User: I want to understand the patch of target that this binder covers. The target is the Amphi-Trp domain-containing protein from Halobacteria, and the binder is an antibody Fv.

Target: MLRVTRRFRGLSLEQAMGYLESLGGERIGSNAIEGEGWRAELTAEKVPVGPSYRLTEVTITWTGEEDVLEPIVLRFRLKAFRAPG
Starting design: VH: EVQLVESGGGLVQPGGSLRLSCVASGFTFSDYEMNWVRQAPGKGLEWLSYISSTGKLIYYADSVKGRFTISRDNAKNSMYLQMNSLRAEDTAVYYCVRATIVDDGGLEINLFDSWGQGTLVTVSS VL: DIVMTQSPLSLPVTPGEPASISCRSSQSLLLQGRNLLDWYLQKPGQSPQLLIYLASNRFSGVPDRFSGSGSGTDFTLKISRVEAEDVGVYYCMQPIQGFTFGQGTRLEIK

This is the structural model for those sequences.
Amino acid sequence: MLRVTRRFRGLSLEQAMGYLESLGGERIGSNAIEGEGWRAELTAEKVPVGPSYRLTEVTITWTGEEDVLEPIVLRFRLKAFRAPG
Amino acid sequence: EVQLVESGGGLVQPGGSLRLSCVASGFTFSDYEMNWVRQAPGKGLEWLSYISSTGKLIYYADSVKGRFTISRDNAKNSMYLQMNSLRAEDTAVYYCVRATIVDDGGLEINLFDSWGQGTLVTVSS
Amino acid sequence: DIVMTQSPLSLPVTPGEPASISCRSSQSLLLQGRNLLDWYLQKPGQSPQLLIYLASNRFSGVPDRFSGSGSGTDFTLKISRVEAEDVGVYYCMQPIQGFTFGQGTRLEIK
Repeated sequence: MLRVTRRFRGLSLEQAMGYLESLGGERIGSNAIEGEGWRAELTAEKVPVGPSYRLTEVTITWTGEEDVLEPIVLRFRLKAFRAPG
Repeated sequence: EVQLVESGGGLVQPGGSLRLSCVASGFTFSDYEMNWVRQAPGKGLEWLSYISSTGKLIYYADSVKGRFTISRDNAKNSMYLQMNSLRAEDTAVYYCVRATIVDDGGLEINLFDSWGQGTLVTVSS
Repeated sequence: DIVMTQSPLSLPVTPGEPASISCRSSQSLLLQGRNLLDWYLQKPGQSPQLLIYLASNRFSGVPDRFSGSGSGTDFTLKISRVEAEDVGVYYCMQPIQGFTFGQGTRLEIK
């Protein structure tokens, strides 16, 4: 069992959950999602960057088998950088 | 109706001090981040300082850092600007500015949605 | 620091005609897929008022004859049909590193 934690700024929690659903996940809670051989738990917070704006920072913690988890994390990262406008 | 009323402006000599006040009404002052912006006569706009709704986060423009101090008293619906070591280039109308929030889930932006009428500060010998 | 440059600095227009104001930044204002560029209008004898945020969104109560466009470093405010009440000084503003306003564009009826 491998545990991987990554953080993503500028991504909403609902967008992150949606991307994980597109990768085969089913929601098991408001901030948790599970796919075959993997599980992800999400938290979000507002991070002030200066006087003018805050970014949402989503922290995702995956757990699962290494051979299943590595492709899921990579594909999530690719989706996060290809958000529609 | 949102209202922001500045006071405390006037004539002061170089090296002097003034304290500006802004009294807010028509909204829950303690929920909003506030700013000071100035405009020299016949010139453009210059942002000076920001204060968070609780007063715990403060930013200054480089032009006033170390000379000006922003503060707020949420119980009195008031924001202040203490101006020390005043210079001729500080001559301007000073605006109290409220920020409102626009949030798309990934980005929260503060917009200057309400401005007071301004108070004139003149720094002259 | 980010420098904001507007052109023209003075814009005489005939009522009913379109107007266009350019704003250029020294650095990209694109952040996480959004262009952080706001437009303000200061009418004669008044305080500034917000017109456009995030390059293209009209603020509440702003007439639809105002539109904003652009990306990265180049931005435009357009007024499709100028009215007498549109007279004043227009400022662009970047909110990425503090807040920096352009030098202003004075729109006047000729």

Expert: The patch mixes charge, grease and exposed backbone. Strands supply the target's Arg9, Lys46, Pro48, Tyr53, Arg54, Leu55 and Thr56; loops add Gly10, Leu11, Ser12, Gly50, Pro51, Ser52 and Gly85; Gln15 sits in a helix. The starting heavy chain pairs Glu33 and Glu108 with Arg54, and Asp103 with Lys46. Its Trp47, Tyr50 and Tyr59 lie against Pro51, while light-chain Leu31 and Leu36 touch Tyr53. Everything here, structures and effects alike, is a structural model's plausible but untested prediction. Residues are numbered straight along each chain.

User: Take CDR-H2 first. Are isoleucine in place of heavy-chain Tyr50 and methionine in place of heavy-chain Tyr59, together, expected to be affinity-enhancing or affinity-reducing?

Expert: Expected to be reducing, so the starting design remains the current lead. Tyr50 rests on the target's Pro51, and Tyr59 on Gly50 and Pro51. Neither replacement has a reliably modelled position. The likely cost is the loss of aromatic surface beside Pro51, but the pair can't show which mutation matters.

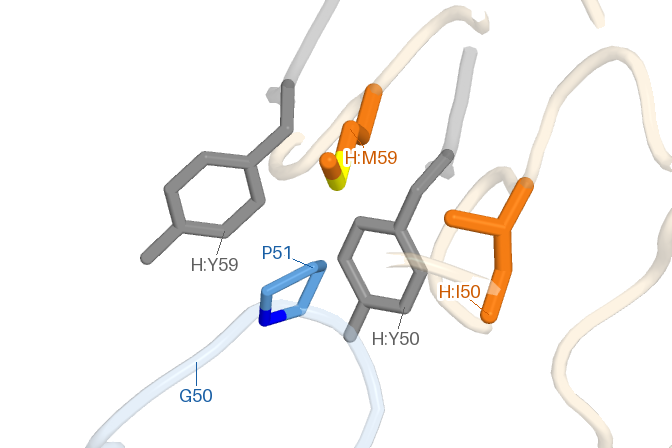
Heavy-chain Y50I and Y59M near target Gly50 and Pro51, with the old side chains in gray, the new ones in orange and the target in blue. Here and below, any dashes link polar atoms that lie close in one sampled model; a bond that most other predictions lack is treated as absent in the text.

User: If isoleucine in place of heavy-chain Gly106, in CDR-H3, and alanine in place of light-chain Ile96, in CDR-L3, were adopted, would they be worth keeping for binding purposes?

Expert: Yes, predicted binding improves with them, and both enter the current lead. Gly106 offers only a backbone hydrogen bond to the target's Thr56. Ile106 keeps that link and adds contact with Gly10 and Ser12, plausibly because it brings a hydrophobic side chain where there was none. Residue 96 makes only slight contact with Ser52 and Tyr53 either way. Light-chain Gly98 also gains a backbone hydrogen bond to Ser52. The two mutations' shares can't be separated.

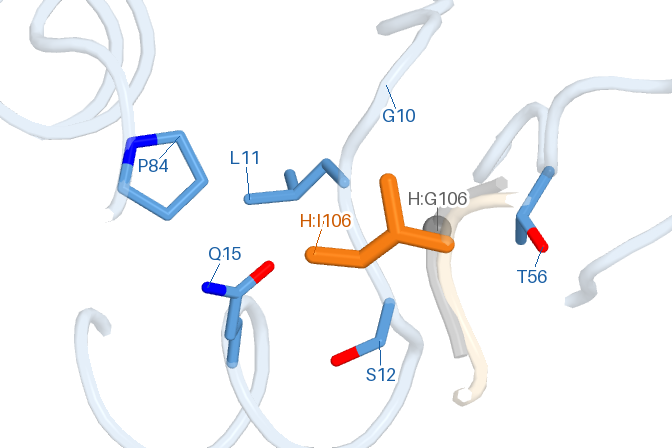
Heavy-chain G106I near target Gly10, Leu11, Ser12, Gln15, Thr56 and Pro84.

User: Would arginine in place of heavy-chain Tyr50 be a step backward for this binder?

Expert: No, a step forward by prediction, and Arg50 joins the current lead. Tyr50's packing on the target's Pro51 gives way to a hydrogen bond from the arginine side chain to Pro51's backbone. Light-chain Ala96 gains a backbone hydrogen bond to Ser52. There are losses too: heavy-chain Trp47 and Asn110 let go of Pro51, and Leu57 of Pro48. A long, polar side chain that can reach exposed backbone may be worth more here than the ring.

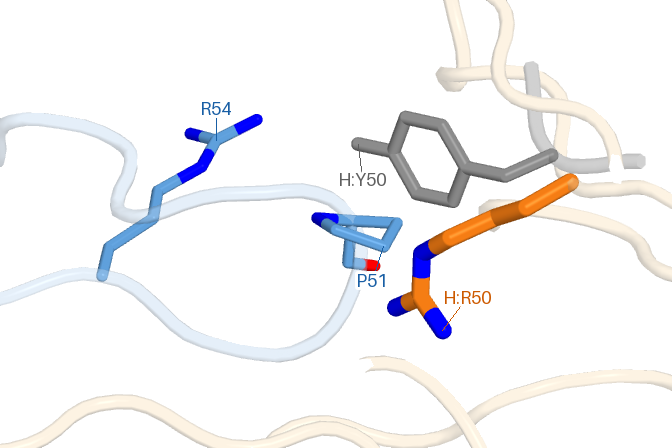
Heavy-chain Y50R near target Pro51 and Arg54.

User: Before I put phenylalanine in place of heavy-chain Gly105, in CDR-H3, and phenylalanine in place of light-chain Leu31, in CDR-L1, on the order sheet, tell me: do they hurt binding to the target?

Expert: Yes, modelled binding suffers, and the current lead stands. The contacts don't say why. Residue 105 keeps its backbone hydrogen bond to the target's Thr56, and Phe31 still covers Tyr53 while adding Leu55. Added bulk at one or both sites could be the problem, but that is a guess.

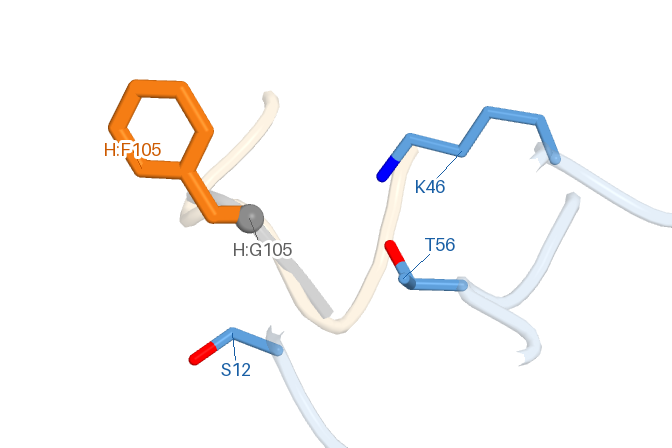
Heavy-chain G105F near target Ser12, Lys46 and Thr56.

User: Should asparagine in place of heavy-chain Asp103, in CDR-H3, and aspartate in place of light-chain Leu31 go into the affinity-maturation round?

Expert: No; together they seem to undermine predicted binding, and neither is kept. Asp103 forms a salt bridge with the target's Lys46, which Asn103 reduces to a hydrogen bond. Asp31 still touches Tyr53 and hydrogen-bonds to it. Heavy-chain Ile109 gains contact with Tyr53, and light-chain Gln32 with Gly10, yet the result is worse. Losing the negative charge opposite Lys46 is a reasonable suspect, though Asp31 may share the blame.

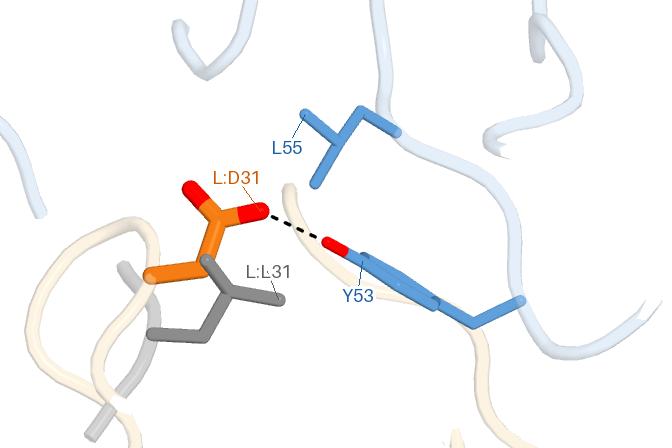
Light-chain L31D near target Tyr53 and Leu55.

User: Is leucine in place of light-chain Phe99, in CDR-L3, expected to be affinity-enhancing or affinity-reducing?

Expert: Expected to be reducing, so Phe99 stays in the current lead. Phe99 lies against the target's Ser52; Leu99 touches both Pro51 and Ser52, which looks like a gain. Heavy-chain Ile109 and Asn110 pick up contacts as well, with Tyr53 and Ser52. But light-chain Ala96 and Gly98 both lose their backbone hydrogen bonds to Ser52, and that may outweigh the rest.

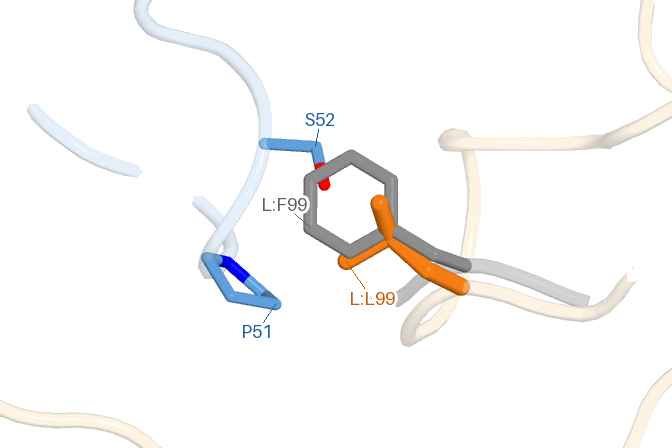
Light-chain F99L near target Pro51 and Ser52.

User: If lysine in place of heavy-chain Leu107, in CDR-H3, and tyrosine in place of light-chain Gly98, in CDR-L3, were adopted, would they be worth keeping for binding purposes?

Expert: No, predicted binding declines sharply with them, and the current lead is unchanged. Leu107 packs against the target's Tyr53, and Gly98 gives Ser52 a backbone hydrogen bond. The model can't place either new residue with confidence. A charged lysine probably suits that hydrophobic spot poorly, but Tyr98 could be as much at fault.

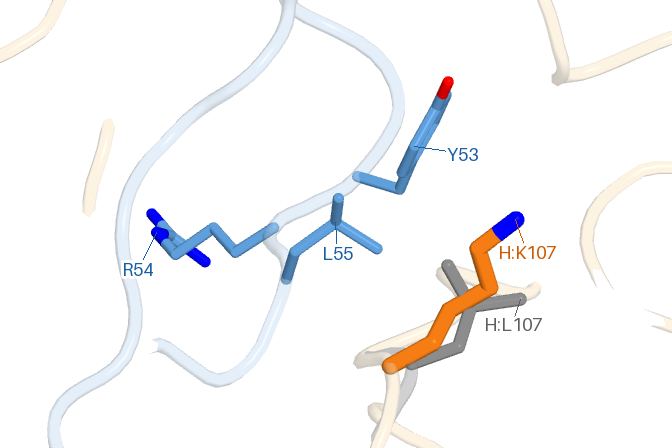
Heavy-chain L107K near target Tyr53, Arg54 and Leu55.

User: Would phenylalanine in place of light-chain Leu30, in CDR-L1, be a step backward for this binder?

Expert: No, more like standing still, as far as the model can tell; the mutation isn't carried forward. Neither Leu30 nor Phe30 holds a lasting contact with the target, which probably explains why a larger, aromatic side chain changes so little.

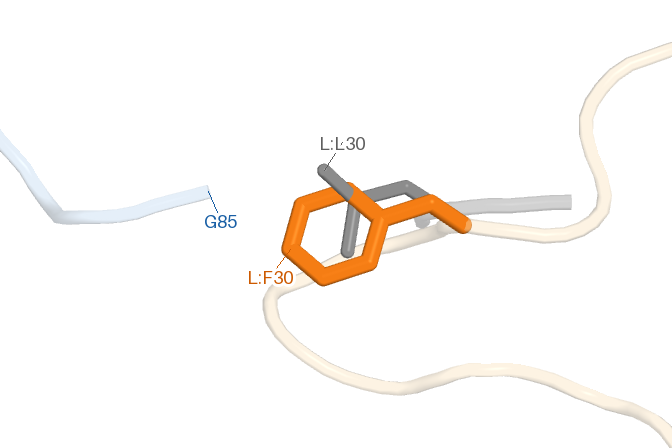
Light-chain L30F, with target Gly85 the nearest residue drawn.

User: Before I put asparagine in place of heavy-chain Tyr59 on the order sheet, tell me: does it hurt binding to the target?

Expert: Yes, computed binding suffers, and Tyr59 stays. This mutation stands alone, so it tests the position directly. Tyr59 covers the target's Gly50 and Pro51; Asn59 reaches only Pro51. Heavy-chain Arg50 also loses its hydrogen bond to Pro51's backbone. A small polar side chain probably can't replace the broad aromatic one here.

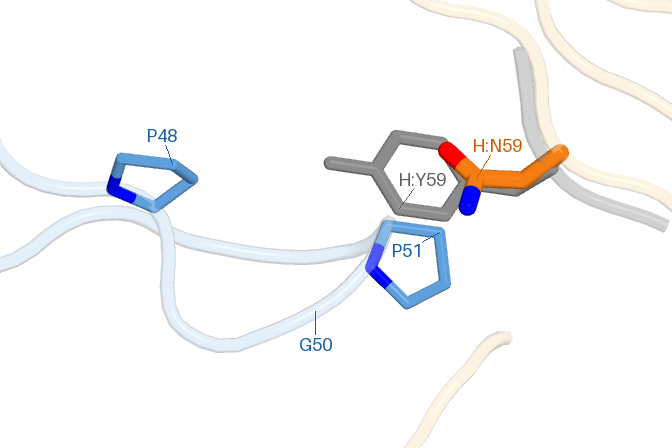
Heavy-chain Y59N near target Pro48, Gly50 and Pro51.

User: Should valine in place of light-chain Leu31 go into the affinity-maturation round?

Expert: Yes; it seems to boost binding in the model, and Val31 enters the current lead. Like Leu31, it packs on the target's Tyr53. The only other listed change is a loss, light-chain Gln32 no longer touching Leu55, so the contacts don't account for the gain. Perhaps a slightly smaller hydrophobic side chain simply suits this spot better.

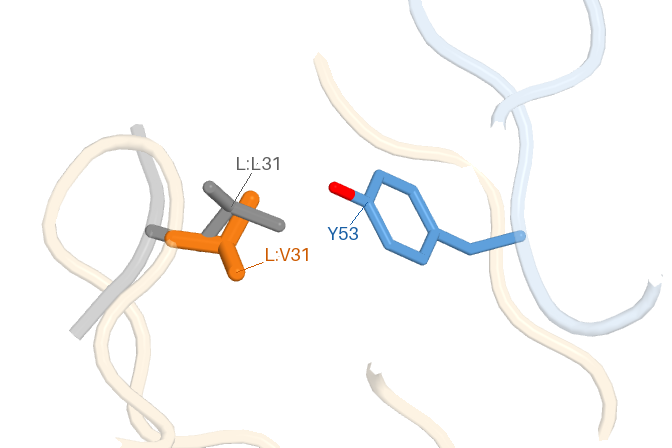
Light-chain L31V near target Tyr53.

User: Are arginine in place of heavy-chain Tyr59 and lysine in place of heavy-chain Glu108, in CDR-H3, expected to be affinity-enhancing or affinity-reducing?

Expert: Expected to be strongly reducing, so both are left out. Glu108 does a lot: it packs on the target's Lys46 and Arg54, forms a salt bridge with Arg54 and shares a backbone hydrogen bond with it. Tyr59 covers Pro51. Neither replacement is placed reliably. Lys108 would set positive charge against two positive target residues, a likely source of trouble, but Arg59 may contribute too.

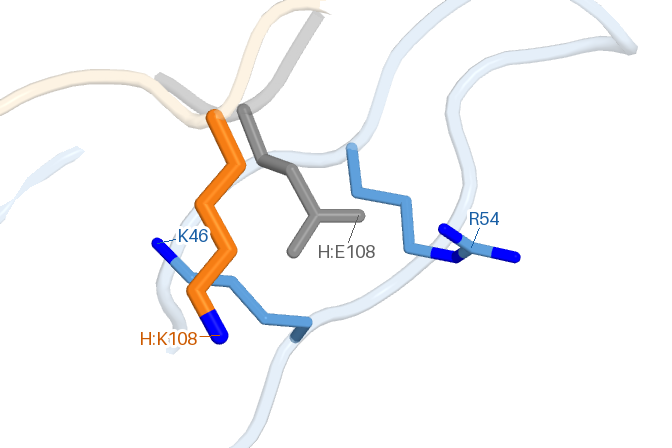
Heavy-chain E108K, laid onto the earlier design's pose, near target Lys46 and Arg54.

User: If aspartate in place of heavy-chain Glu108 were adopted, would it be worth keeping for binding purposes?

Expert: No, predicted binding declines with it, and Glu108 stays in the current lead. Asp108 keeps the salt bridge, the packing and the shared backbone hydrogen bond, and its side chain adds a hydrogen bond to the backbone of the target's Arg54. Heavy-chain Ile106 gains Gln15, and Arg50 no longer sits close to the like-charged Arg54. Against that, heavy-chain Glu33 loses its salt bridge with Arg54. The shorter acid may fit less well, but these contacts don't settle it.

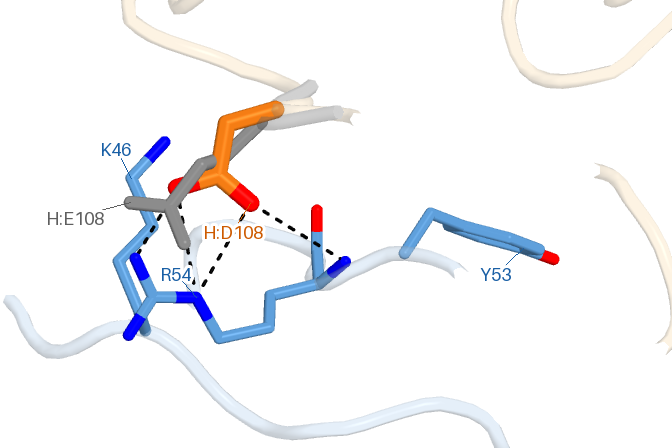
Heavy-chain E108D near target Lys46, Tyr53 and Arg54.

User: Would lysine in place of heavy-chain Arg50 and phenylalanine in place of heavy-chain Tyr59 be a step backward for this binder?

Expert: No, more like standing still in the predictions, and neither is carried forward. Lys50 keeps the side-chain hydrogen bond to the backbone of the target's Pro51, and is no longer noted as crowding Arg54's like charge. Phe59 covers Gly50 and Pro51. Each swap preserves the main character of the side chain, positive at 50 and aromatic at 59, which probably explains the small effect, unless two opposing effects cancel.

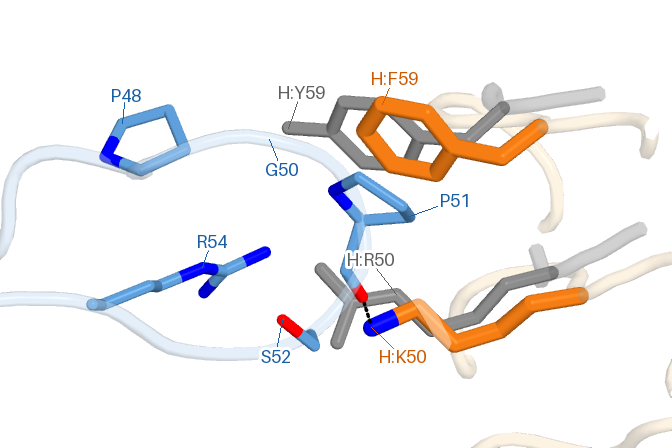
Heavy-chain R50K and Y59F near target Pro48, Gly50, Pro51, Ser52 and Arg54.

User: Before I put valine in place of heavy-chain Ile106 and arginine in place of light-chain Gln32, in CDR-L1, on the order sheet, tell me: do they hurt binding to the target?

Expert: No, they're essentially neutral by prediction, and the current lead keeps Ile106 and Gln32. Val106 repeats Ile106's contacts with the target's Gly10 and Ser12 and its backbone hydrogen bond with Thr56, as expected of a similar hydrophobic side chain. Gln32 has only light contact with Gly10, Leu55 and Gly85. Arg32 packs on Gly10 and Leu55, and its side chain hydrogen-bonds to Arg9's backbone, with no overall benefit.

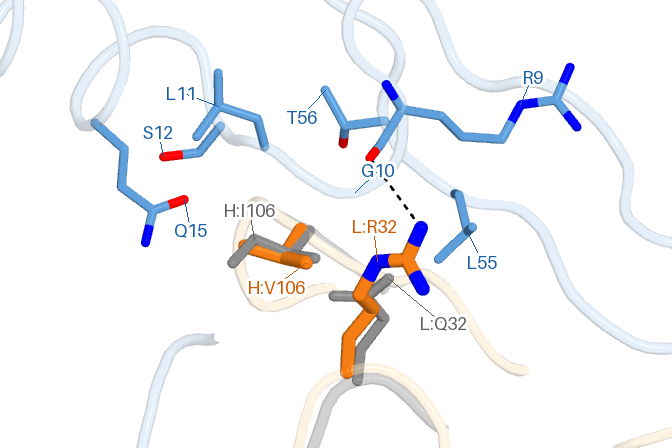
Heavy-chain I106V and light-chain Q32R near target Arg9, Gly10, Leu11, Ser12, Gln15, Leu55 and Thr56.

User: Should valine in place of heavy-chain Ile106 and leucine in place of light-chain Pro95, in CDR-L3, go into the affinity-maturation round?

Expert: Yes; together they seem to boost predicted binding, and both join the current lead. The contacts don't explain it. Val106 again matches Ile106, and residue 95 keeps its backbone hydrogen bond to the target's Ser52. Heavy-chain Glu33 loses its salt bridge with Arg54, light-chain Ala96 loses its hydrogen bond to Ser52, and Arg50 is no longer close to Arg54. Since Val106 was part of a neutral pair in the previous step, Leu95 may be the helpful half, but it was never tried alone.

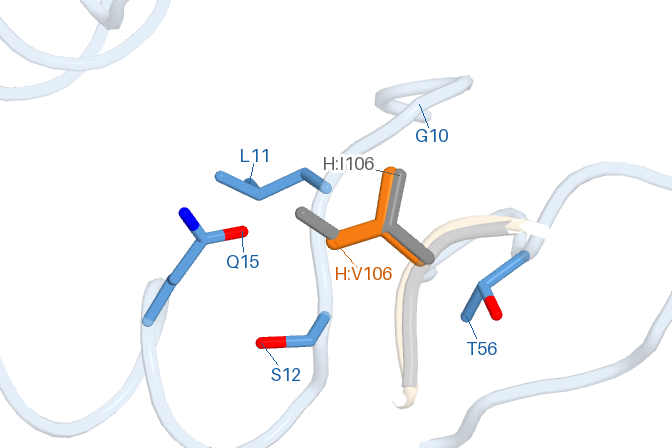
Heavy-chain I106V near target Gly10, Leu11, Ser12, Gln15 and Thr56.

User: Are tyrosine in place of heavy-chain Leu107 and glutamine in place of heavy-chain Ile109, also in CDR-H3, expected to be affinity-enhancing or affinity-reducing?

Expert: Expected to be reducing, so Leu107 and Ile109 stay. The contacts alone wouldn't suggest it: Tyr107 still packs on the target's Tyr53 and Leu55, Gln109 touches Ser52 and Tyr53 as lightly as Ile109 does, and Glu33 regains its salt bridge with Arg54. Both mutations add polarity in a largely hydrophobic area, which may be the cost, but the pair leaves the culprit open.

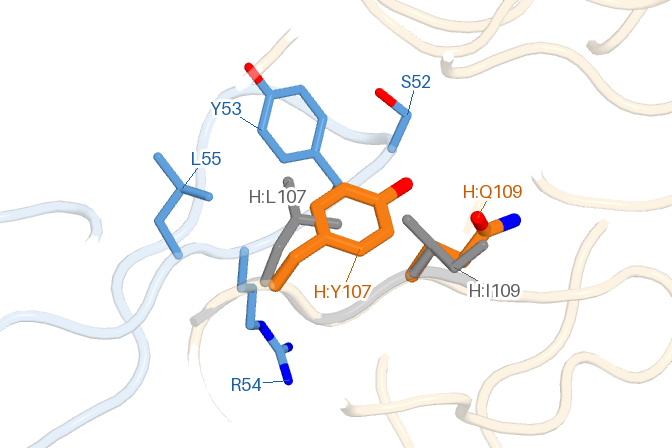
Heavy-chain L107Y and I109Q near target Ser52, Tyr53, Arg54 and Leu55.

User: If valine in place of heavy-chain Ile109 were adopted, would it be worth keeping for binding purposes?

Expert: Not especially; predicted binding barely changes, and Ile109 is retained. Either residue only grazes the target's Ser52 and Tyr53, and both are hydrophobic, so a small effect makes sense. Glu33's salt bridge with Arg54 returns, as does Arg50's closeness to that like charge, without a visible net gain.

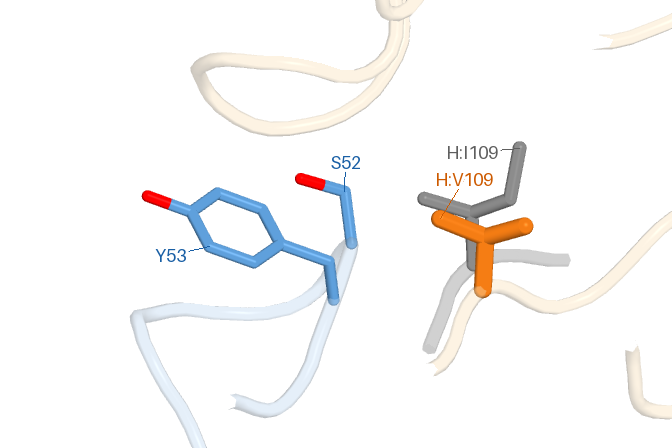
Heavy-chain I109V near target Ser52 and Tyr53.

User: Which design does that leave us with?

Expert: The one carrying arginine at heavy-chain 50 and valine at 106, with valine at light-chain 31, leucine at 95 and alanine at 96. It is predicted to bind far better than the starting design, though the model is only moderately confident of the interface.

Final design: VH: EVQLVESGGGLVQPGGSLRLSCVASGFTFSDYEMNWVRQAPGKGLEWLSRISSTGKLIYYADSVKGRFTISRDNAKNSMYLQMNSLRAEDTAVYYCVRATIVDDGVLEINLFDSWGQGTLVTVSS VL: DIVMTQSPLSLPVTPGEPASISCRSSQSLLVQGRNLLDWYLQKPGQSPQLLIYLASNRFSGVPDRFSGSGSGTDFTLKISRVEAEDVGVYYCMQLAQGFTFGQGTRLEIK

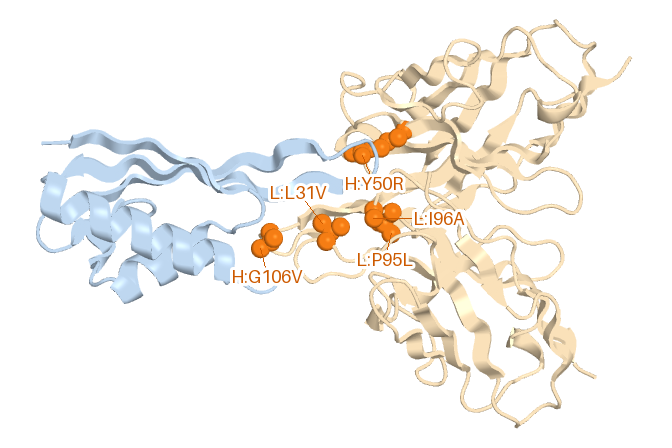
The whole final complex, with the target in pale blue, the binder in pale orange and the side chains that differ from the start as orange spheres.

User: So what does this target want from a binder?

Expert: Around the target's Pro51, the predictions favor an aromatic residue at heavy-chain 59: asparagine alone is worse, and methionine and arginine each sit in losing pairs. At heavy-chain 50 they favor arginine, with lysine apparently close, since either side chain can hydrogen-bond to Pro51's backbone.

For the target's positive Arg54 and Lys46, keep glutamate at heavy-chain 108. Even aspartate is predicted to be weaker, and lysine belongs to a badly losing pair. Aspartate at 103 looks worth keeping opposite Lys46, though its only test was in a pair.

Near Gly10 and Ser12, valine or isoleucine suits heavy-chain 106. By Tyr53 and Leu55, leucine is the safest choice at heavy-chain 107; lysine and tyrosine both appear only in losing pairs. Heavy-chain 109 accepts isoleucine or valine. Light-chain 31 favors valine over leucine, while phenylalanine and aspartate there come only in losing pairs.

Along Ser52, keep phenylalanine at light-chain 99 and, more tentatively, glycine at 98. Leucine at 95 and alanine at 96 arrive in winning pairs, so their own value is unproven. Light-chain 30 seems to matter little.

Above all, avoid positive charge facing Arg54 and Lys46, and be wary of polar swaps beside Tyr53. A longer list of contacts doesn't guarantee a better prediction: several losing mutations keep or even add them.